# An antibody Fv against a helical surface of a Helicobacter DUF2018 protein

The surface covered by this antibody Fv, on a DUF2018 family protein from Helicobacter, was almost entirely helical. A stretch near the target's C-terminus presented aliphatic side chains interspersed with polar ones, and a helix near its N-terminus added a proline and a lysine.

Target sequence: MDIFFEGTPLDKWKEIILNASPTLVGLELEALLERVAVYEALLEAQNIDIESAFKQYYFDEANKEILSAAKNNLAIDSMAKILGNYE

Starting Fv: VH: EVQLVQSGAEVKKPGSSVKVSCKASGYGFRVSSISWVRQAPGQGLEWMGEIIIFIDMAYYAQKFQGRVTITADESTSTAYMELSSLRSEDTAVYYCARIIGGEDHIPYWGQGTLVTVSS VL: NFMLTQPHSVSESPGKTVTISCTRSSGSIRSGYVQWYQQRPGSAPTTVIYRYSERPSGVPDRFSGSIDSSSNSASLTISGLKTEDEADYYCQSLDLSRRHWVFGGGTKLTVL

Computed backbone of the complex, before any changes:
Amino acid sequence: MDIFFEGTPLDKWKEIILNASPTLVGLELEALLERVAVYEALLEAQNIDIESAFKQYYFDEANKEILSAAKNNLAIDSMAKILGNYE
Amino acid sequence: EVQLVQSGAEVKKPGSSVKVSCKASGYGFRVSSISWVRQAPGQGLEWMGEIIIFIDMAYYAQKFQGRVTITADESTSTAYMELSSLRSEDTAVYYCARIIGGEDHIPYWGQGTLVTVSS
Amino acid sequence: NFMLTQPHSVSESPGKTVTISCTRSSGSIRSGYVQWYQQRPGSAPTTVIYRYSERPSGVPDRFSGSIDSSSNSASLTISGLKTEDEADYYCQSLDLSRRHWVFGGGTKLTVL
């Protein structure tokens, strides 16, 4: 890890979203929405109250570090898709 | 084809440093992550750390924190692992493994580099 | 953090089926994808299964991967066993919170 760096992977992801090709950003943002929609449909099929489950997970202090790591890992994958010039 | 070619075998004295290179061919170096894994004689695989090239961030196993530095040079499509303060127990084959982000998530392995630490 | 436990060795006859287990000590096996690597003597590892059950191009379909949430484990299954399958096999997963790779101890497969 660099001793001196500016921000987390999530912070770098935000910079890329604001500055990269609108077409590539648009495709990535739509893909993220599609994933959320699919996940919610699957959770509803399991009769899970999505709002209640979300709050329970999000506000549980034991999950704070895990959620932060998950967001950073998702940001890394997202940036790779946006920045990749290889087909 | 995705290939990783590592630098040649090295013989080192205790207390010195070694820097192993891993040159990638094919596409996607910038959007790759490169992990370094070692294997002592007769032992299993041991993860040392990785670099995520496009954000220039490295992650290290706690055992190696402070002794290992992982870097990459995009202009030559080459990753490096430097291990300092060598001891005899650092004698191992050192592998690089590459995952190209945004595509498949298949780790592709280099051929390995034998580092022997002896007086 | 967690450990991945594999049997030290397994053996089976050509043409038969073998299953190698990989049990995660804490946290869910579903929390980090599991890869399987084959390492023949004197050679670098090669990926035979990634993301629990996916096969790279060129890996025969007699190699399969699965998970079992109730035992918190992943498994590599090799059917139609061939003498060329004799190798060490390692499972590997990701510790998501630290972004560290975790390897199992390895399993020596002998084909008699």

Every structure and every effect on binding described here was predicted by computation, and none was measured. HC and LC mark the binder's heavy and light chains, and residues are numbered sequentially along each chain, without an antibody numbering scheme.

In the starting model, HC Val31 of CDR-H1 and HC Ile52, Phe54, Ile55 and Met57 of CDR-H2 lay against the target, as did LC Leu96 and Arg99 of CDR-L3. Each mutant was made from the best design so far, the incumbent, and compared with it.

## HC F54N

Carrying HC F54N, the Fv was predicted to bind far worse than the incumbent. HC Phe54 had rested on target Ile76, Met79, Ala80 and Leu83, a nonpolar patch spanning successive helical turns. The asparagine mutant could not be placed reliably and was dropped. A small, polar amide was presumably a poor substitute for the broad aromatic ring.

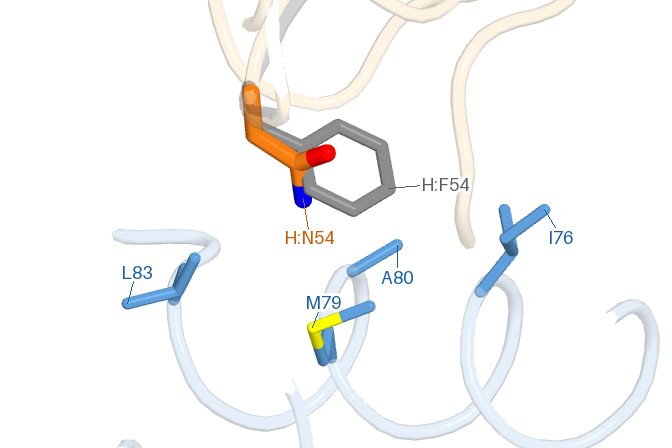
HC F54N is overlaid on the earlier design's pose, with the old side chain gray, the new one orange, and target Ile76, Met79, Ala80 and Leu83 blue. These views use one predicted model apiece and draw its polar contacts as dashes; some don't hold up in repeat predictions, and the text doesn't count them.

## HC M57Q

Much weaker binding was computed for HC M57Q, and the incumbent stood. The methionine had lain against target Pro9 and Lys12, whereas the mutant gave no dependable bound arrangement. Glutamine has a similar reach, so the likely difficulty was its polar tip beside the proline ring and the lysine's hydrocarbon stem.

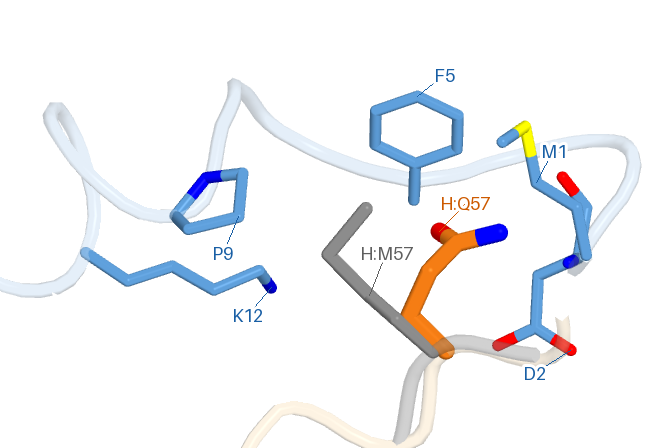
HC M57Q is superimposed on the earlier pose, with target Phe5, Pro9 and Lys12.

## HC I55V

Against the incumbent, HC I55V was predicted to make a far poorer binder. HC Ile55 had bridged target Pro9 and Lys12 on one helix and Met79 on another. Valine, a carbon smaller, may have been too short to span them, although the mutant's position on the target was too uncertain to show this. The swap was discarded.

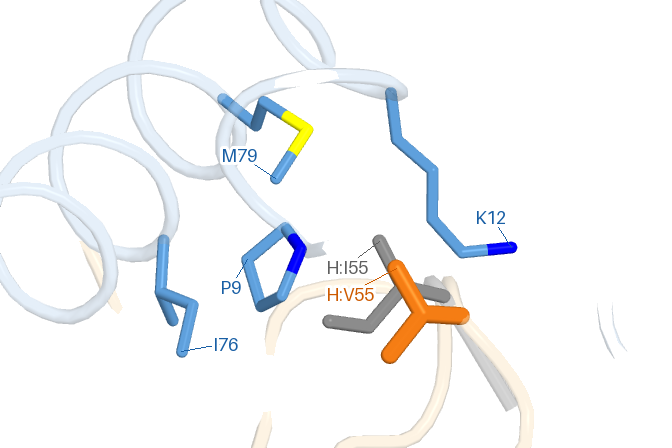
HC I55V is laid onto the earlier pose among target Pro9, Lys12, Ile76 and Met79.

## HC E103D

The HC E103D mutant was modelled as about level with the incumbent and was not adopted. Neither glutamate nor aspartate at this CDR-H3 position held a lasting contact with the target, so shortening the side chain while keeping its charge apparently disturbed little.

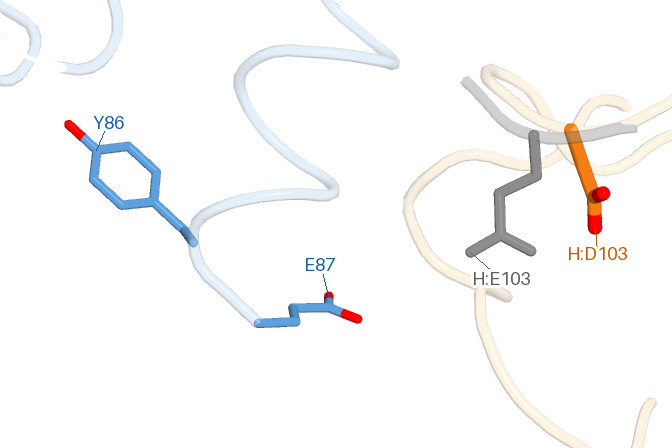
HC E103D is shown with target Tyr86 and Glu87.

## HC Y27M

With HC Y27M, the Fv was expected to bind less well, and the tyrosine stayed. This CDR-H1 residue had made no persistent contact with the target, and the mutant's placement was uncertain, so contacts did not explain the loss. The ring may have helped to support its own loop.

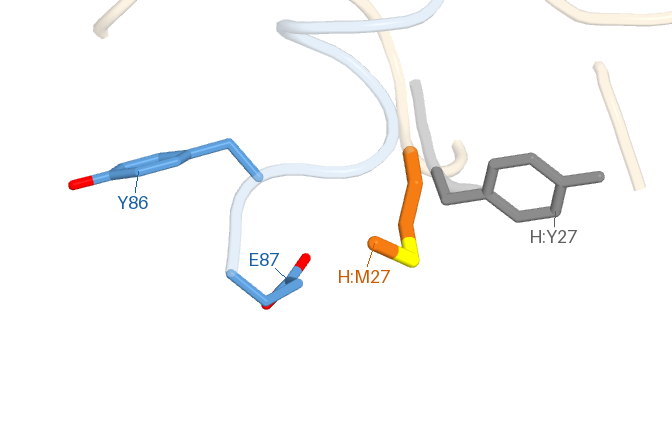
HC Y27M appears with target Tyr86 and Glu87.

## HC G28V

The calculation for HC G28V gave much weaker binding, and the swap was rejected. HC Gly28, also in CDR-H1, had no stable partner on the target, and no trustworthy complex emerged with valine. Again, no lost contact accounted for the result. Glycine allows backbone angles and close approaches that a branched residue cannot, and either might have mattered.

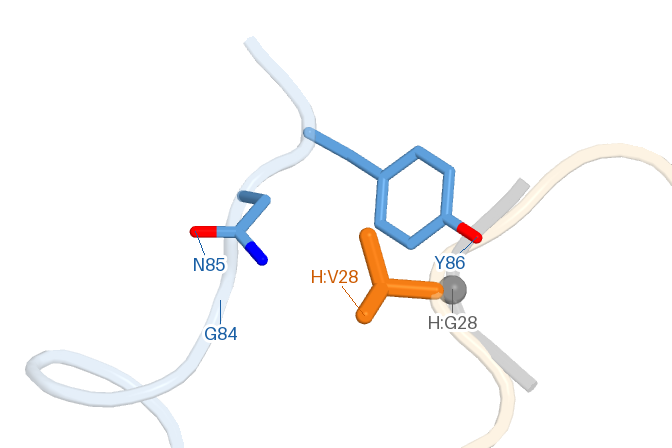
HC G28V is overlaid on the earlier pose, with target Gly84, Asn85 and Tyr86.

## LC S97I

Relative to the incumbent, LC S97I was predicted to yield a better binder. The serine, in CDR-L3, had only grazed target Ala69, while isoleucine settled against target Glu65 and Ile66. The larger, nonpolar side chain probably buried helical surface that serine could not reach, perhaps including the glutamate's methylene groups. This mutant became the incumbent.

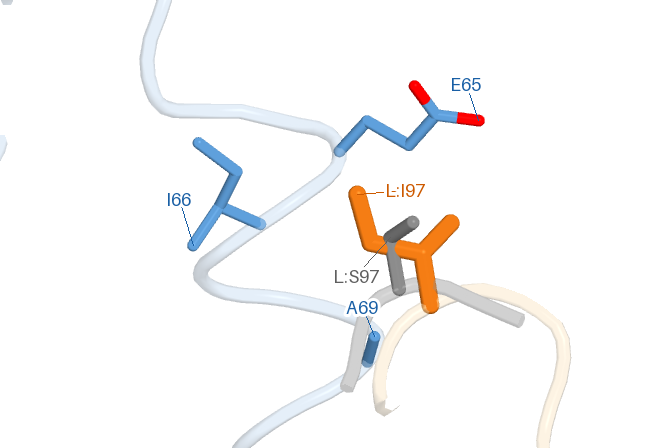
LC S97I is shown beside target Glu65, Ile66 and Ala69.

## LC L96P

LC L96P came out on a par with the new incumbent in predicted binding and was not kept. Leucine and proline both formed a backbone hydrogen bond to target Asn73. An interaction made through the main chain plausibly depended little on which of the two side chains was attached.

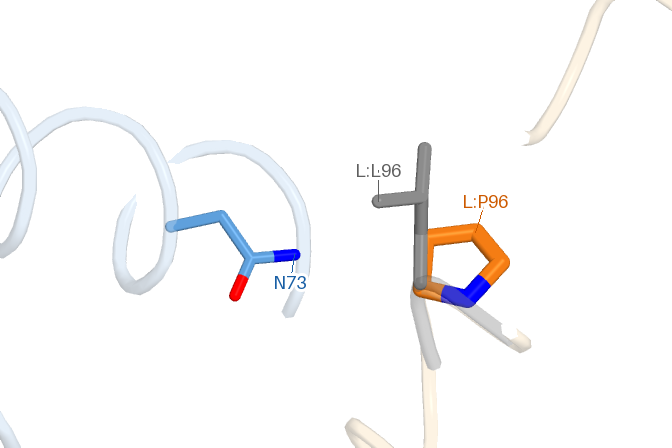
LC L96P is drawn with target Asn73.

## HC R30L

Bearing HC R30L, the Fv was predicted to bind much like the incumbent, which remained in place. The CDR-H1 arginine had brushed target Glu87, and leucine found no regular contact. Despite their opposite charges, the arginine and glutamate seemed to have gained little from so marginal an encounter.

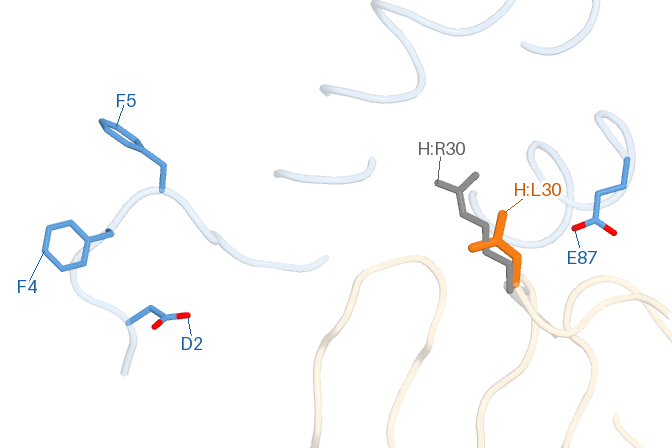
HC R30L appears with target Asp2, Phe4, Phe5 and Glu87.

## HC I55W

Far weaker binding was computed for HC I55W, and it was set aside. Isoleucine had fitted against target Pro9, Lys12 and Met79, but the tryptophan mutant had no convincing docked position. The indole was probably too bulky. Taken with the valine result, this suggested that a side chain here needed a particular size and shape as well as nonpolar character.

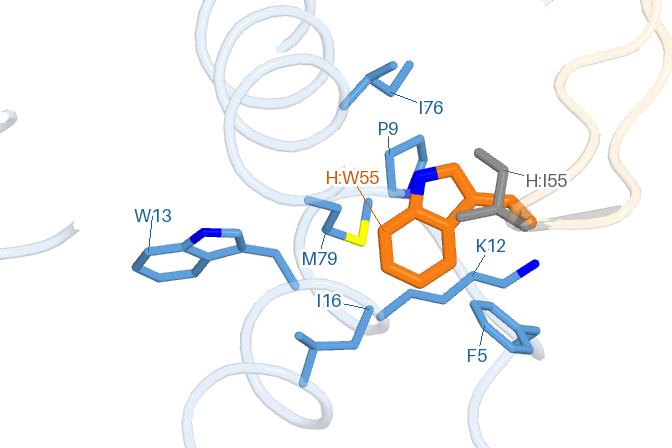
HC I55W is superimposed on the earlier pose, with target residues including Pro9, Lys12, Trp13 and Met79.

## LC R99E

Set against the incumbent, LC R99E was predicted to leave a much poorer binder. LC Arg99 had hydrogen-bonded to target Asn73 and leaned on target Ile76, and with glutamate the binding geometry was unresolved. Shorter, oppositely charged and unable to donate a hydrogen bond, glutamate seemed ill suited to either role. The arginine was retained.

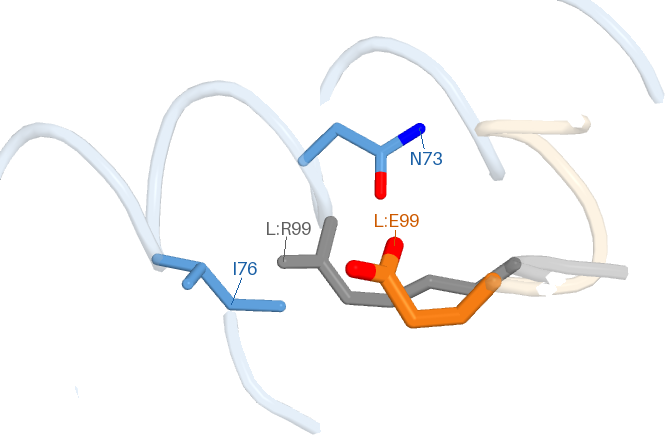
LC R99E is laid onto the earlier pose beside target Asn73 and Ile76.

## LC R99T

The LC R99T mutant was modelled as binding far more loosely and was also dropped. No reliable complex showed what had replaced the arginine's contacts with target Asn73 and Ile76. Because threonine is neutral, an added negative charge could not explain both losses. The likelier common cause was removal of arginine's long stem and positively charged, hydrogen-bonding tip.

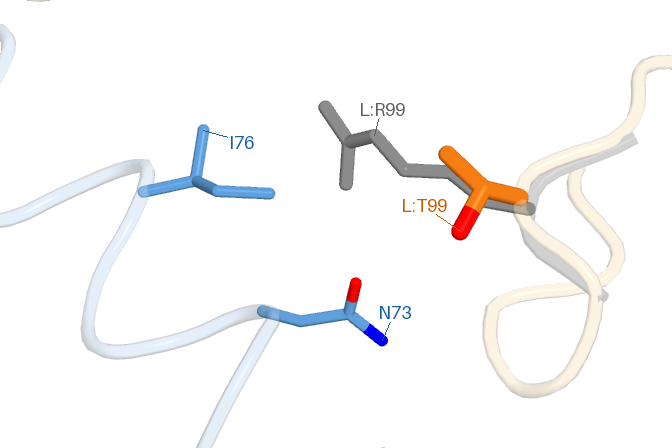
LC R99T is overlaid on the earlier pose with target Asn73 and Ile76.

## HC G101L

Carrying HC G101L, the Fv was predicted to bind better than the incumbent. The CDR-H3 glycine had only just reached target Ala80, whereas leucine lightly touched target Ile76, Asp77 and Ala80. HC Val31 also regained a contact with target Ala80 seen in the starting model. Leucine may have filled a gap over the helix, though such faint contacts offered only a partial explanation. The swap was carried forward with LC S97I.

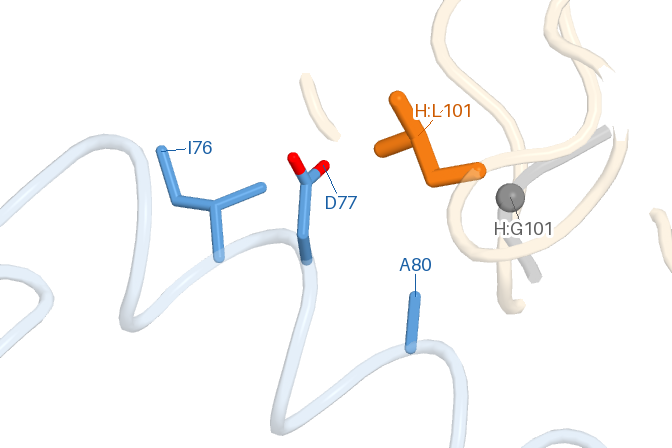
HC G101L is shown with target Ile76, Asp77 and Ala80.

## HC I52Y

The computed effect of HC I52Y was weaker binding, so the isoleucine stayed. Both residues lay against target Ile76, but their neighbours behaved differently. In the mutant, HC Phe54 lost target Ile76 and HC Val31 lost target Ala80, while HC Met57 picked up target Thr8. The larger ring appeared to keep its own contact at the expense of the surrounding fit.

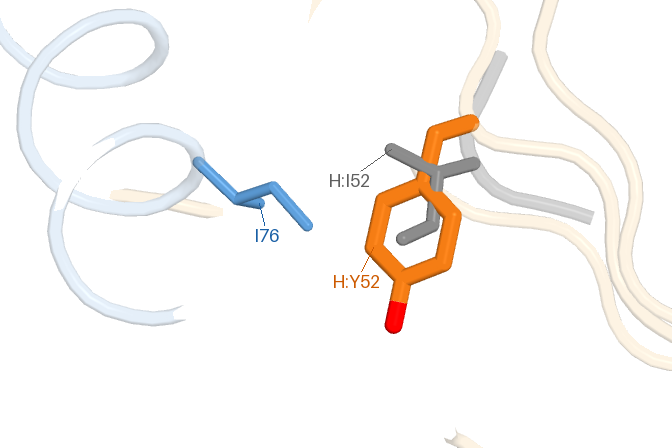
HC I52Y is drawn beside target Ile76.

## HC H105N

Compared with the incumbent, HC H105N was predicted to leave binding essentially unchanged, and it was not taken up. The CDR-H3 histidine had skimmed target Asp77, and asparagine made no sustained contact. HC Val31 also slipped off target Ala80, which suggested that this contact could come and go at little cost.

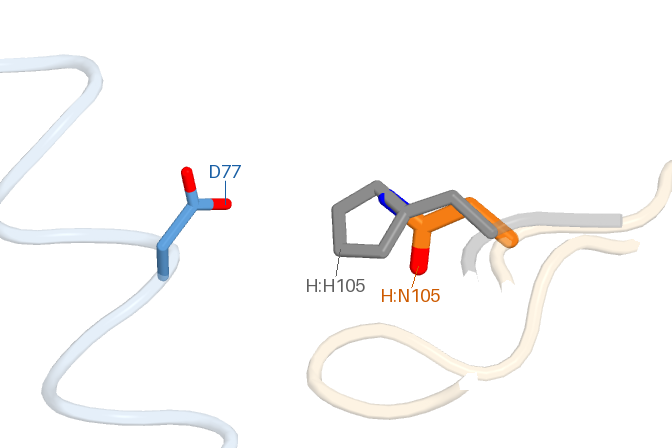
HC H105N appears with target Asp77.

## HC I55L

The HC I55L mutant was modelled as binding more tightly and became the incumbent. Leucine kept the isoleucine's partners, target Pro9, Lys12 and Met79. Elsewhere, HC His105 gained a hydrogen bond to target Asp77, and HC Met57 lost touch with target Lys12. Unlike valine or tryptophan, leucine preserved the side chain's volume and only moved its branch point, which may have let the Fv seat more comfortably.

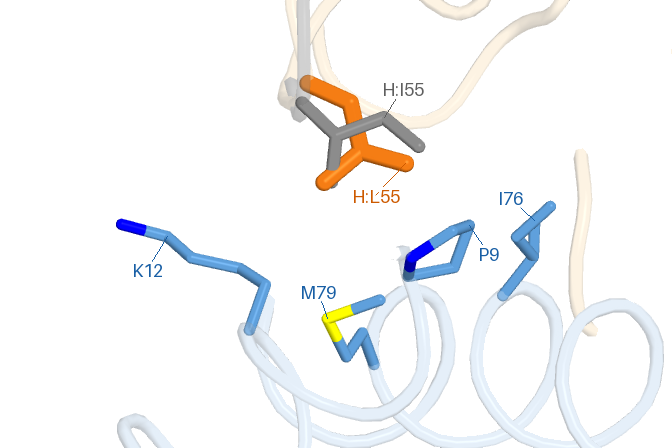
HC I55L is shown among target Pro9, Lys12, Ile76 and Met79.

## HC L101Y

With HC L101Y, the Fv was expected to bind far worse, and leucine was retained. Tyrosine exchanged light contacts with target Ile76, Asp77 and Ala80 for firmer packing on Ile76. HC Leu55 also reached target Ile76, and HC Tyr27 hydrogen-bonded to the backbone of target Gly84. However, HC Ile52 lost target Ile76, and LC Leu96 lost its backbone hydrogen bond to target Asn73. The ring probably shifted the Fv into a less favorable fit, for which the new contacts did not compensate.

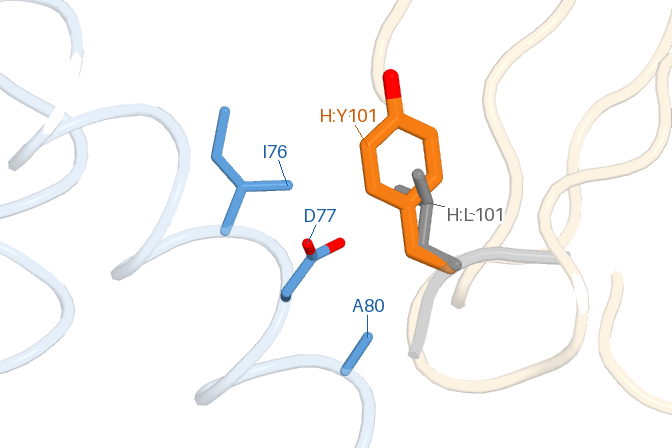
HC L101Y is drawn with target Ile76, Asp77 and Ala80.

## HC I55L/G101L with LC S97I

The best design of the series combined HC I55L/G101L with LC S97I. It was predicted to bind far better than the starting Fv, although confidence in its modelled interface was only moderate.

Final Fv: VH: EVQLVQSGAEVKKPGSSVKVSCKASGYGFRVSSISWVRQAPGQGLEWMGEIIIFLDMAYYAQKFQGRVTITADESTSTAYMELSSLRSEDTAVYYCARIILGEDHIPYWGQGTLVTVSS VL: NFMLTQPHSVSESPGKTVTISCTRSSGSIRSGYVQWYQQRPGSAPTTVIYRYSERPSGVPDRFSGSIDSSSNSASLTISGLKTEDEADYYCQSLDLIRRHWVFGGGTKLTVL

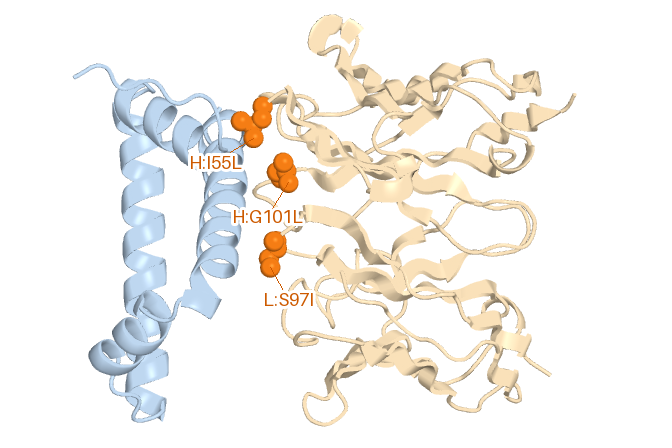
The whole final complex is shown with the target pale blue, the binder pale orange, and the side chains of HC Leu55, HC Leu101 and LC Ile97 as orange spheres.

## What the predictions favored on this surface

The predictions favored a closely fitted nonpolar cover over target Ile76, Met79, Ala80 and Leu83. The aromatic ring of HC Phe54 spanned this patch, flanked by the aliphatic HC Val31 and Ile52. Where target Met79 adjoined Pro9 and Lys12, a medium aliphatic residue at HC 55 did best, with leucine ahead of isoleucine. Next to it, on target Pro9, HC 57 fared much better as methionine than as glutamine.

On the light chain, the models preferred the long LC Arg99, which engaged both target Asn73 and Ile76, and the nonpolar LC Ile97, which finally covered target Glu65, Ile66 and Ala69. In CDR-H3, leucine at HC 101 was favored over both glycine and tyrosine. Further hydrogen bonds joined LC Leu96 to target Asn73 and HC His105 to target Asp77, although their separate worth was not established. The swaps tried at HC 30, 103 and 105 and at LC 96 made little predicted difference.

The predictions argued against polar amides at HC 54 and 57, a smaller or much larger residue at HC 55, tyrosine at HC 52 or 101, and shorter replacements for LC Arg99. They also favored keeping HC Tyr27 and Gly28, where swaps were costly even though neither residue had held a steady contact with the target.